User: What is the target, and where does the binder sit?

Reply: It is a bacterial gamma-glutamylcyclotransferase. A 72-residue minibinder lays two helices across a patch of its strands, helices and loops. All structures and binding outcomes here are computed predictions, not measurements.

User: The target is: MHDAFHLFTYGSLRSGAAPARSLLRPCHRVGDGVVRGTLYDVGEYPALLLSGDDAVRGEIWRCPAGRLRELDRYEGVAEGLFRRAAVVVDGLACWVYVAGPRLGPRLVPEARVG

The starting binder is: SLKEGIKKAERIVNILAQIEEAKITAEILKAMIEEAKKDKSPEAKKLAKILENVAKMYKEEAKFLEEELANQ

Folding the sequences together gives this model.
């Protein structure tokens, strides 16, 4: 039914990063956006929680539906590393990857960014 | 093997958790949509449409995950 979706990116999937060039190739960058939440540095990448009220800047992409499961694999959704949640960004319903249960122990106050 | 069985069980638990989250979220959105539709203002109509789009995302995700679970 849906042949496309929107994605909010704030980490390694933002434009200019090497993994993003391959995974987002069939997608179109719509623009920039802001999500309210809390961003953590969990080592080699950031992880978002939608709780909290920090301004988390990112990009909005429009992607073909077939890309969704490849993004899930990259983000480790099956392993519980990240999980996919909906956000509304400037009236647009988007998927975003947020910290999954395996990252919970790393989301300590000292890891908070900004 | 036992290690393979543990990994499979972890995948199943993660899938089940995601299905439950998607269904609960869709139920909450359904109630919010019904409430929004009681208001005839353009703002309430816009909100109802946004919420309908989000609910559709979670409904489709739940269906996909149920198929994934059946293939485990």
């Amino acid at each position: 039914m849906h042949d496309a979706f929107h994605l909010f990116t704030y980490g390694s999937l933002r434009s200019g990063a090497a993994p993003a060039r391959s995974l987002l190739r069939p997608c179109h960058r719509v623009g920039d956006g802001v999500v309210r939440g809390t961003l953590y540095d969990v080592g080699e990448y950031p992880a978002l929680l939608l709780s909290g009220d920090d301004a988390v800047r990112g990009e909005i992409w429009r992607c073909p539906a077939g890309r969704l499961r490849e993004l899930d694999r990259y983000e480790g959704v099956a392993e519980g590393l990240f999980r996919r949640a909906a956000v509304v960004v400037d009236g647009l319903a988007c998927w975003v990857y947020v910290a999954g249960p395996r990252l919970g122990p790393r989301l300590v106050p000292e890891a908070r960014v900004g | 093997s036992l290690k393979e069985g543990i990994k499979k069980a972890e995948r199943i638990v993660n899938i089940l958790a995601q299905i439950e989250e998607a269904k609960i979220t869709a139920e909450i959105l359904k109630a919010m949509i019904e409430e929004a539709k009681k208001d005839k203002s353009p703002e309430a109509k816009k909100l109802a449409k946004i919420l309908e789009n989000v609910a559709k995302m979670y409904k489709e995700e739940a269906k996909f995950l149920e198929e994934e679970l059946a293939n485990q």

Binder Asn14 hydrogen-bonds to the backbone of target Ala78, and binder Val54 grazes target Ala86, Val88 and Ala93. Would Asn14Ala/Val54Ala be a gain or a loss?

Reply: A predicted loss. The variant cannot be placed reliably on the target, and either shortened side chain could be responsible.

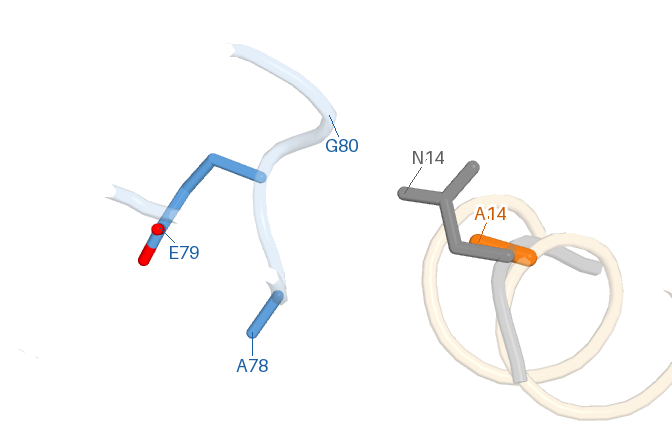
Asn14Ala near target Ala78, Glu79 and Gly80, with the old side chain gray, the new orange and target residues blue. Only one of the repeated predictions is pictured each time, with dashes for its possible hydrogen bonds; the discussion ignores those that don't recur across predictions.

User: Binder Asn53 just brushes target Ala93. Should I expect Asn53Glu to boost binding?

Reply: Yes, a boost is predicted, making this the working design. Glutamate rests against target Ala93, perhaps thanks to its longer reach.

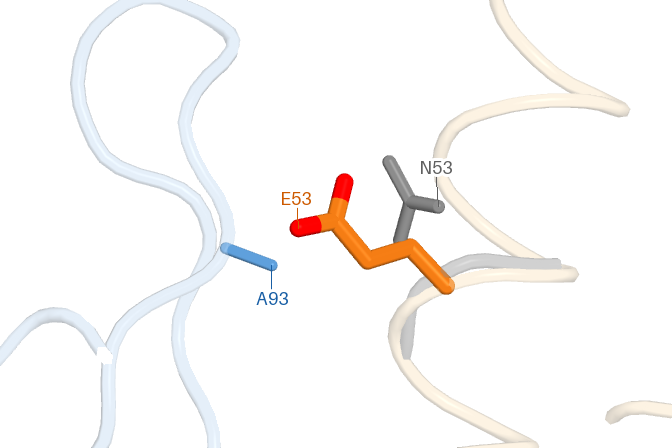
Asn53Glu beside target Ala93.

User: Asn14Val/Phe64Gln replaces the asparagine bonded to target Ala78 and a ring lying against target Arg69. Is binding gained or reduced?

Reply: Reduced, in the prediction. Valine touches target Gly80 and glutamine hydrogen-bonds to target Asp72, apparently too little to replace the old contacts.

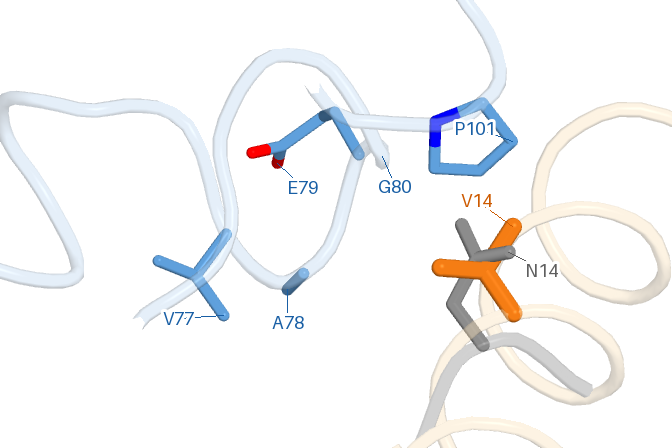
Asn14Val near target Ala78 and Gly80.

User: Binder Glu61 forms a salt bridge with target Arg84 and touches target Trp95. Is Asn14Arg/Glu61Met, which also changes the partner of target Ala78, bad news?

Reply: Yes, for predicted binding. Arginine keeps the backbone bond and reaches target Glu79, while methionine lies against target Arg84 and Trp95. This variant alone cannot separate their effects.

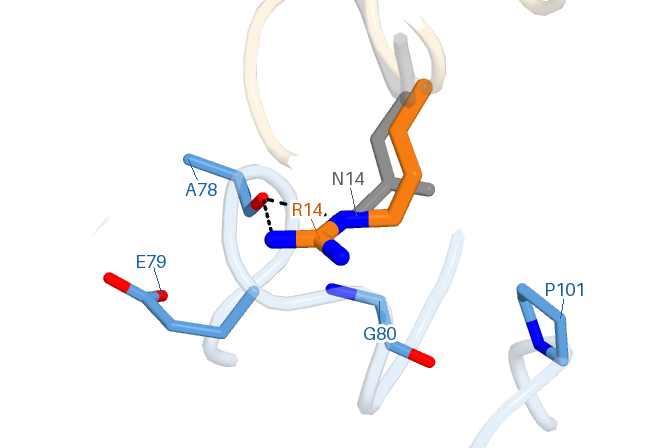
Asn14Arg near target Ala78 and Glu79.

User: Binder Glu21 pairs with target Arg83. Binder Tyr58 contacts target Ala86 and Trp95, hydrogen-bonding to the alanine's backbone. Is Glu21Leu/Tyr58Phe better than the working design?

Reply: No, it is predicted to bind far more poorly. Leucine only grazes target Arg83, and phenylalanine keeps the packing but lacks the bonding hydroxyl. Losing either polar link, or both, probably matters.

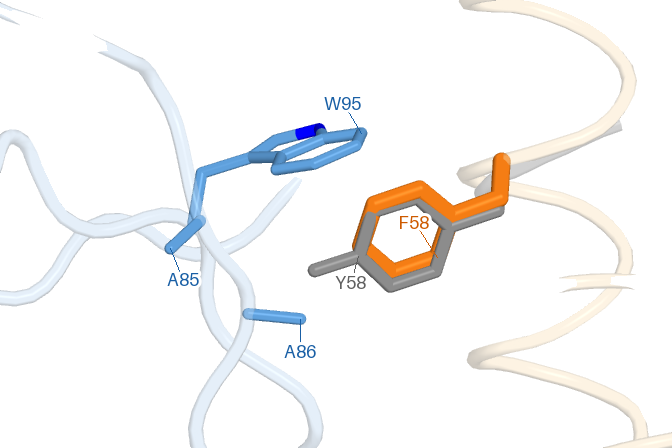
Tyr58Phe near target Ala85, Ala86 and Trp95.

User: Where does Glu61Arg stand, reversing the charge beside target Arg84 and Trp95?

Reply: Behind the working design in predicted binding. Arginine touches both, but the salt bridge goes, and binder Tyr58 loses target Trp95. Neighboring positive charges may repel.

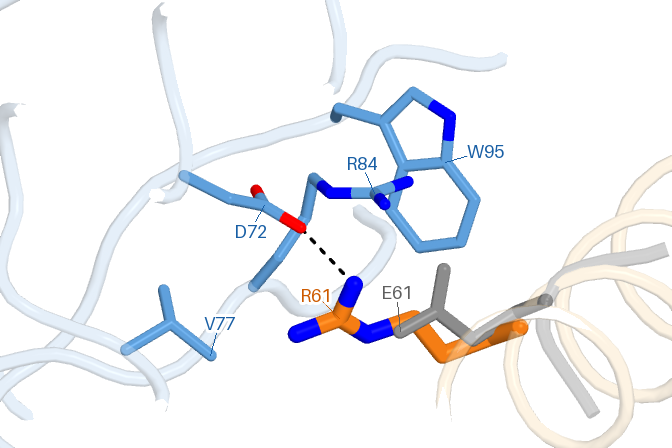
Glu61Arg near target Asp72, Arg84 and Trp95.

User: In the working design, binder Glu10 has no stable contact and binder Glu60 skims target Met1 and His2. Is Glu10Thr/Glu60Leu a gain or a loss?

Reply: A computed loss. Threonine brushes target Ala78 and Arg102, and leucine finds no lasting partner. Packing increases elsewhere, so the contacts do not explain the decline.

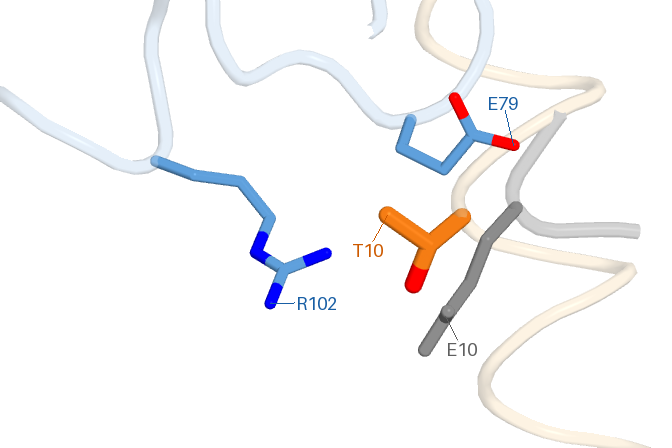
Glu10Thr near target Glu79 and Arg102.

User: Binder Lys56 touches target His2, and binder Met57 lies across target Ala93, Cys94 and Trp95. Should Lys56Phe/Met57Leu boost binding?

Reply: No, expect a steep decline. No reliable bound arrangement emerges. Branched leucine may fit that strand less well than flexible methionine, though the phenylalanine could also be responsible.

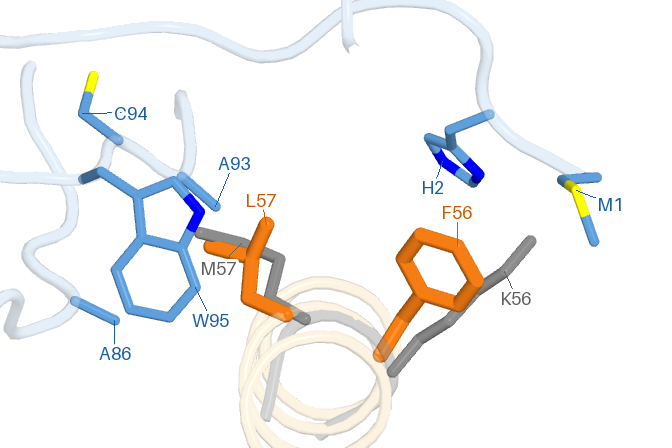
Lys56Phe/Met57Leu near target His2, Ala93 and Trp95.

User: With Lys56Phe/Met57Asn replacing those same contacts, is binding gained or reduced?

Reply: Predicted binding is greatly reduced, and placement is again uncertain. Short, polar asparagine may pack poorly here, but both variants share Lys56Phe, so the methionine's role is not isolated.

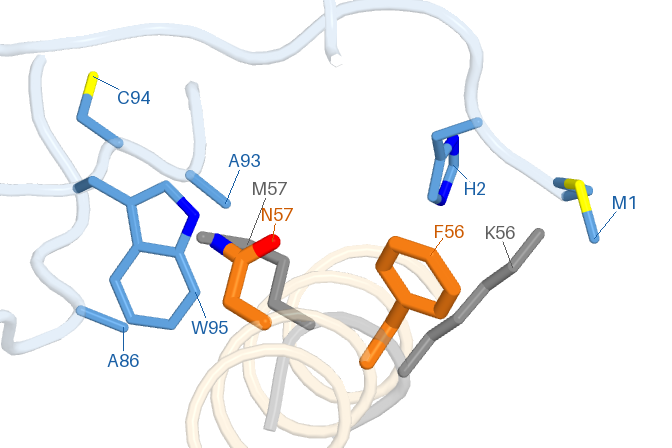
Lys56Phe/Met57Asn near target His2, Cys94 and Trp95.

User: Is Glu61Met alone bad news, given the glutamate's bridge to target Arg84 and contact with target Trp95?

Reply: No, it is good news for predicted binding, and joins the working design. Methionine packs against both, so a flexible nonpolar chain seems to suit their flat faces. Binder Arg11, Ile15 and Tyr58 gain contacts with target Glu79, Ala78 and Ala85, respectively. This implicates Asn14Arg in the earlier paired loss.

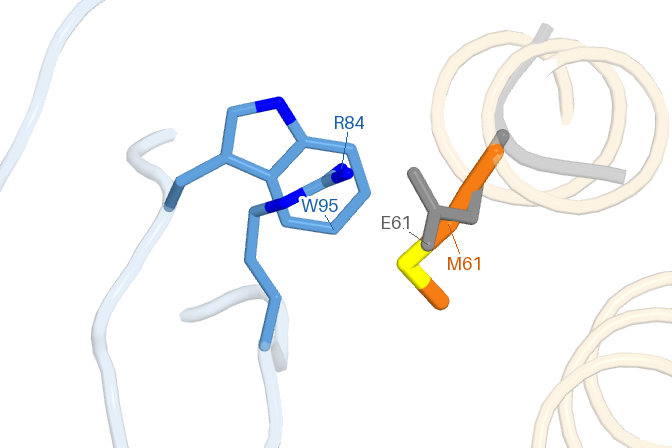
Glu61Met beside target Arg84 and Trp95.

User: Binder Arg11 now rests on target Ala78 and Glu79, while binder Asn14 only skims those and target Gly80 and Pro101. Is Arg11Tyr/Asn14Met a better binder?

Reply: No, a much poorer one, as modelled. Tyrosine keeps only target Ala78, and methionine meets target Pro101. Removing a positive charge near target Glu79 may hurt, despite a new bridge from binder Glu10 to target Arg102.

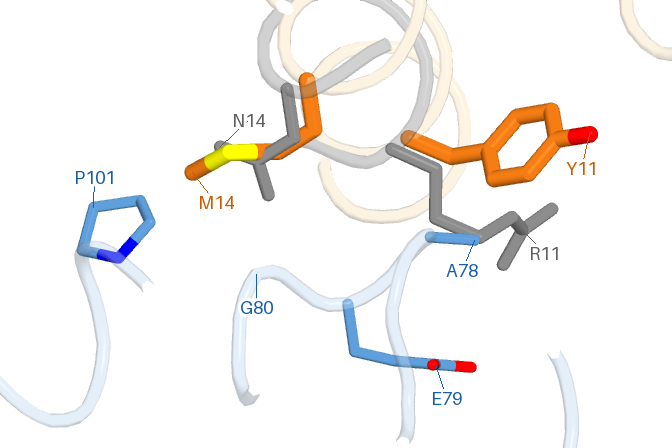
Arg11Tyr/Asn14Met near target Ala78, Glu79 and Pro101.

User: Binder Lys56 hydrogen-bonds to target His2, and binder Phe64 leans on target Arg69. Where does Lys56Thr/Phe64Lys stand?

Reply: Far behind, by prediction. Neither new residue holds a contact, and binder Glu68 loses its bridge to target Arg69. Lysine may be unwelcome near that arginine, though the lost hydrogen bond could also count.

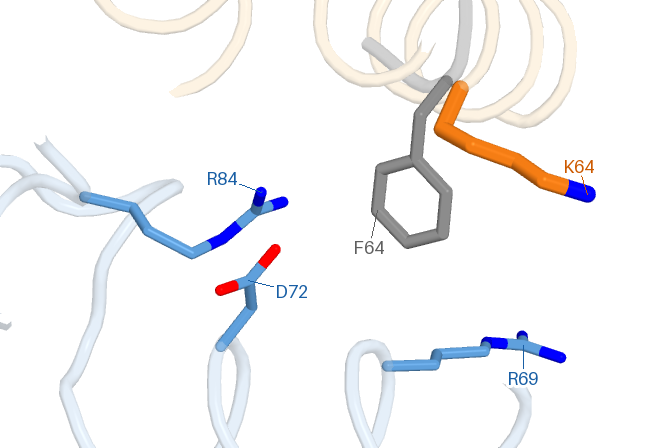
Phe64Lys near target Arg69, Asp72 and Arg84.

User: Binder Asn14 still only skims the target, and binder Ala36 has no stable contact. Would Asn14Phe/Ala36Val be a gain or a loss?

Reply: A predicted gain, and both mutations carry forward. The ring covers target Glu79, Gly80, Pro101 and Arg102. Binder Glu10 bridges to target Arg102, while binder Arg11 loses target Glu79. Broader packing may help, but so may the valine, although it stays off the interface.

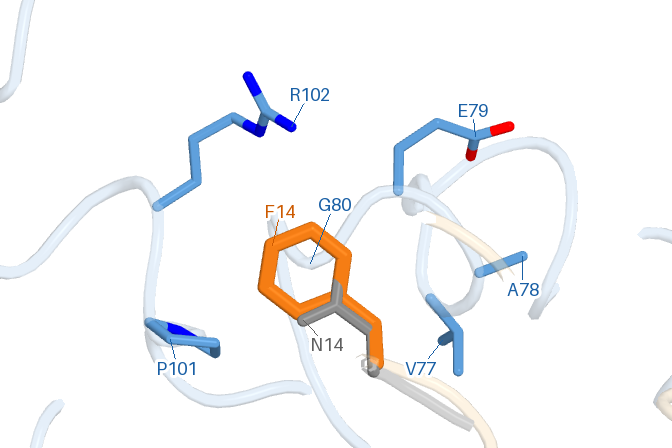
Asn14Phe near target Glu79, Gly80, Pro101 and Arg102.

User: Phe14Asn/Leu47Lys gives up that ring's packing and changes a leucine with no lasting target contact. Should I expect a boost?

Reply: Yes, a boost is predicted, and this becomes the working design. Asparagine hydrogen-bonds to the backbones of target Ala78 and Glu79 and touches target Gly80, while binder Arg11 regains target Glu79. The amide seems suited to exposed backbone, though the lysine, which has no target partner, may contribute indirectly.

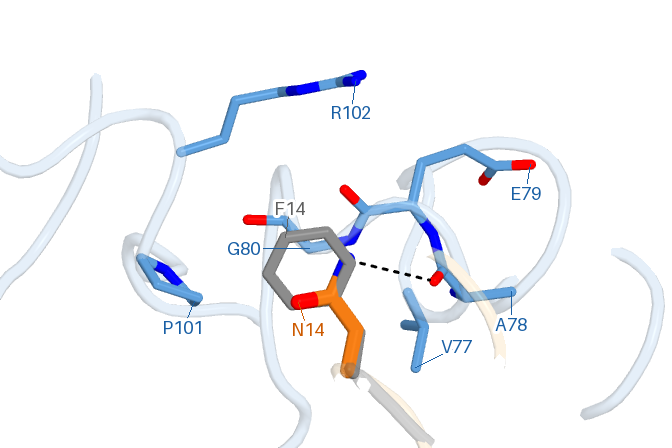
Phe14Asn near target Ala78, Glu79 and Gly80.

User: Binder Lys8 lies outside the interface, and binder Phe64 now contacts target Leu68 and Arg69. Is binding gained or reduced with Lys8Glu/Phe64Glu?

Reply: Sharply reduced, in the prediction. Binder Glu64 bridges to target Arg84, binder Tyr58 picks up target Trp95, and binder Arg11 loses target Glu79. Either mutation could carry the cost.

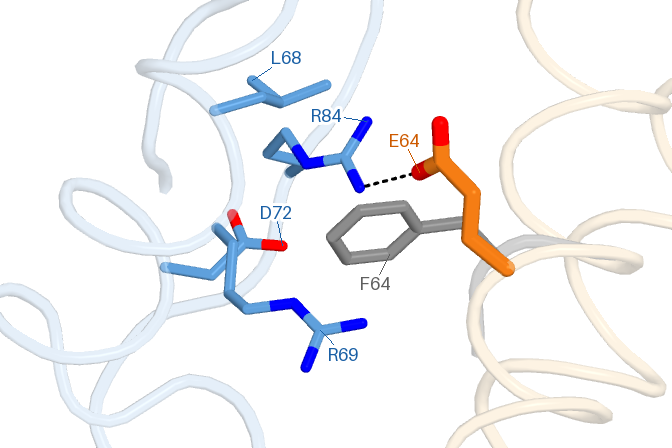
Phe64Glu near target Leu68, Arg69 and Arg84.

User: Binder Ile15 sits against target Ala78. Is Ile15Tyr/Phe64Glu, removing the same ring, bad news?

Reply: Neither good nor bad: predicted binding is about the same, and the working design stays. Tyrosine keeps target Ala78, and the other contact changes match the previous variant's, so they cannot explain that drop. Perhaps Lys8Glu hurts, or Ile15Tyr compensates.

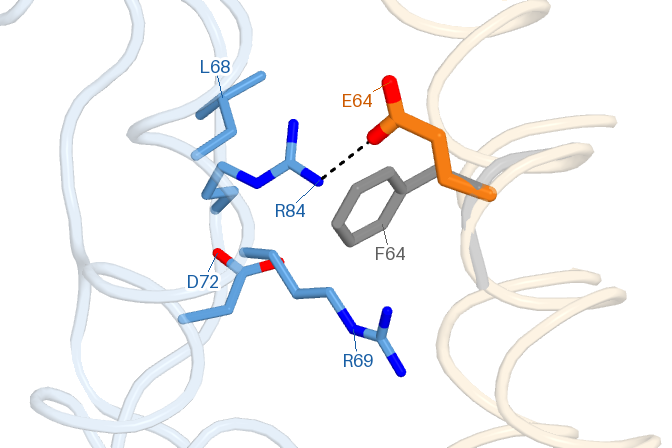
Phe64Glu with target Arg69, Asp72 and Arg84.

User: Neither binder Gly5 nor Ala48 holds a target contact. Is Gly5Ala/Ala48Leu better than the working design?

Reply: No, they are predicted to be on par, and neither mutation is kept. Both positions remain outside the interface, which probably explains it.

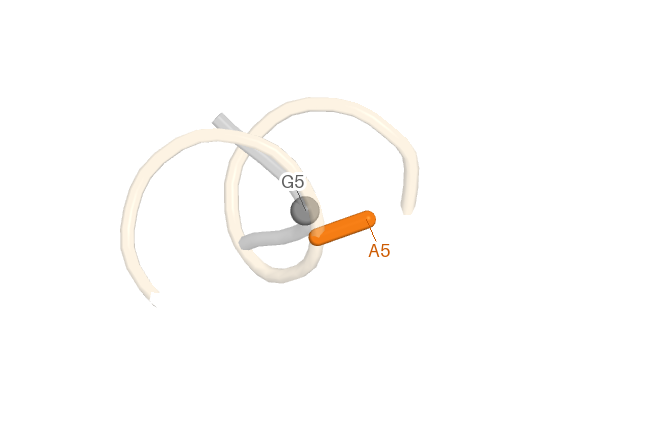
Gly5Ala, with no target residue close enough to draw.

User: Where does Glu21Asp/Phe64Glu stand, changing the partner of target Arg83 and the ring against target Leu68 and Arg69?

Reply: Far behind in predicted binding. Aspartate loses the bridge, probably because it is too short. Binder Glu64 pairs with target Arg84 but sits near the like charge of target Asp72, and binder Asn14 shifts a backbone bond from target Glu79 to Val77. The lost bridge is a plausible cause, though not an isolated one.

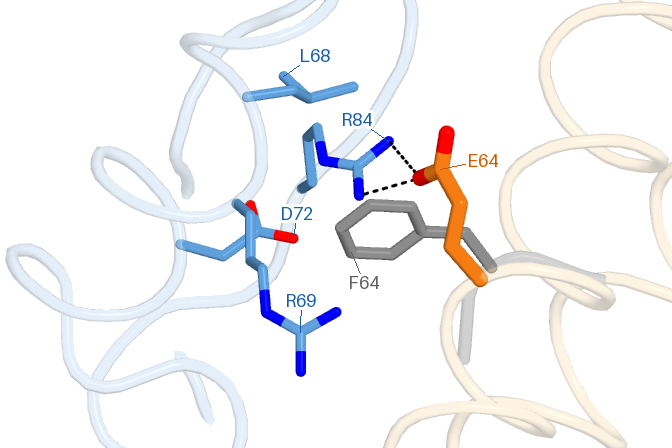
Phe64Glu among target Leu68, Arg69, Asp72 and Arg84.

User: Which design is best overall?

Reply: The one carrying Ala36Val/Leu47Lys/Asn53Glu/Glu61Met, predicted to bind far better than the start, with a confidently modelled interface: SLKEGIKKAERIVNILAQIEEAKITAEILKAMIEEVKKDKSPEAKKKAKILEEVAKMYKEMAKFLEEELANQ

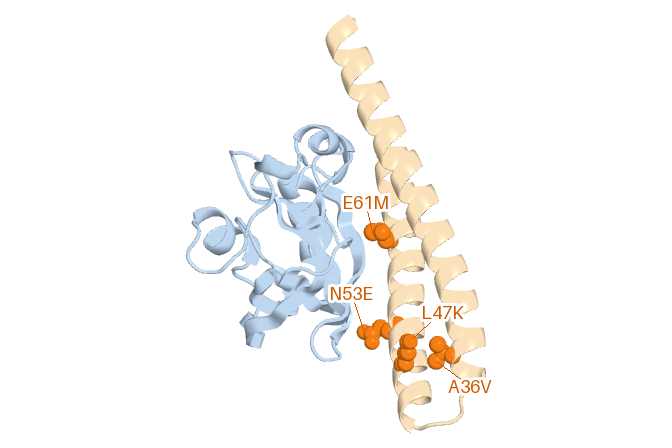
The final complex, with the target pale blue, the binder pale orange and side chains that differ from the start as orange spheres.

User: What does this target want from a binder?

Reply: On the binder's first helix, the predictions favor amides at Asn14 and Gln18 that bond to the target backbone from Val77 to Glu79, with binder Arg11 and Ile15 packing alongside. Position 21 appears to need glutamate's reach to target Arg83.

On the second helix, they favor nonpolar packing against the target's strands through binder Ile50, Met57, Tyr58 and Met61, with the tyrosine also bonding to target Ala86 and binder Glu53 reaching target Ala93. Binder Phe64 covers target Leu68 and Arg69, while binder Glu67 and Glu68 pair with that arginine. Only Asn53Glu and Glu61Met show predicted gains on their own; Ala36Val and Leu47Lys help together without steady target contacts.

The predictions argue against arginine at binder positions 14 and 61. Less certainly, since the evidence comes from paired mutations, they discourage lysine at 64, losing the Glu21 bridge, and replacing binder Arg11, Lys56 or Met57.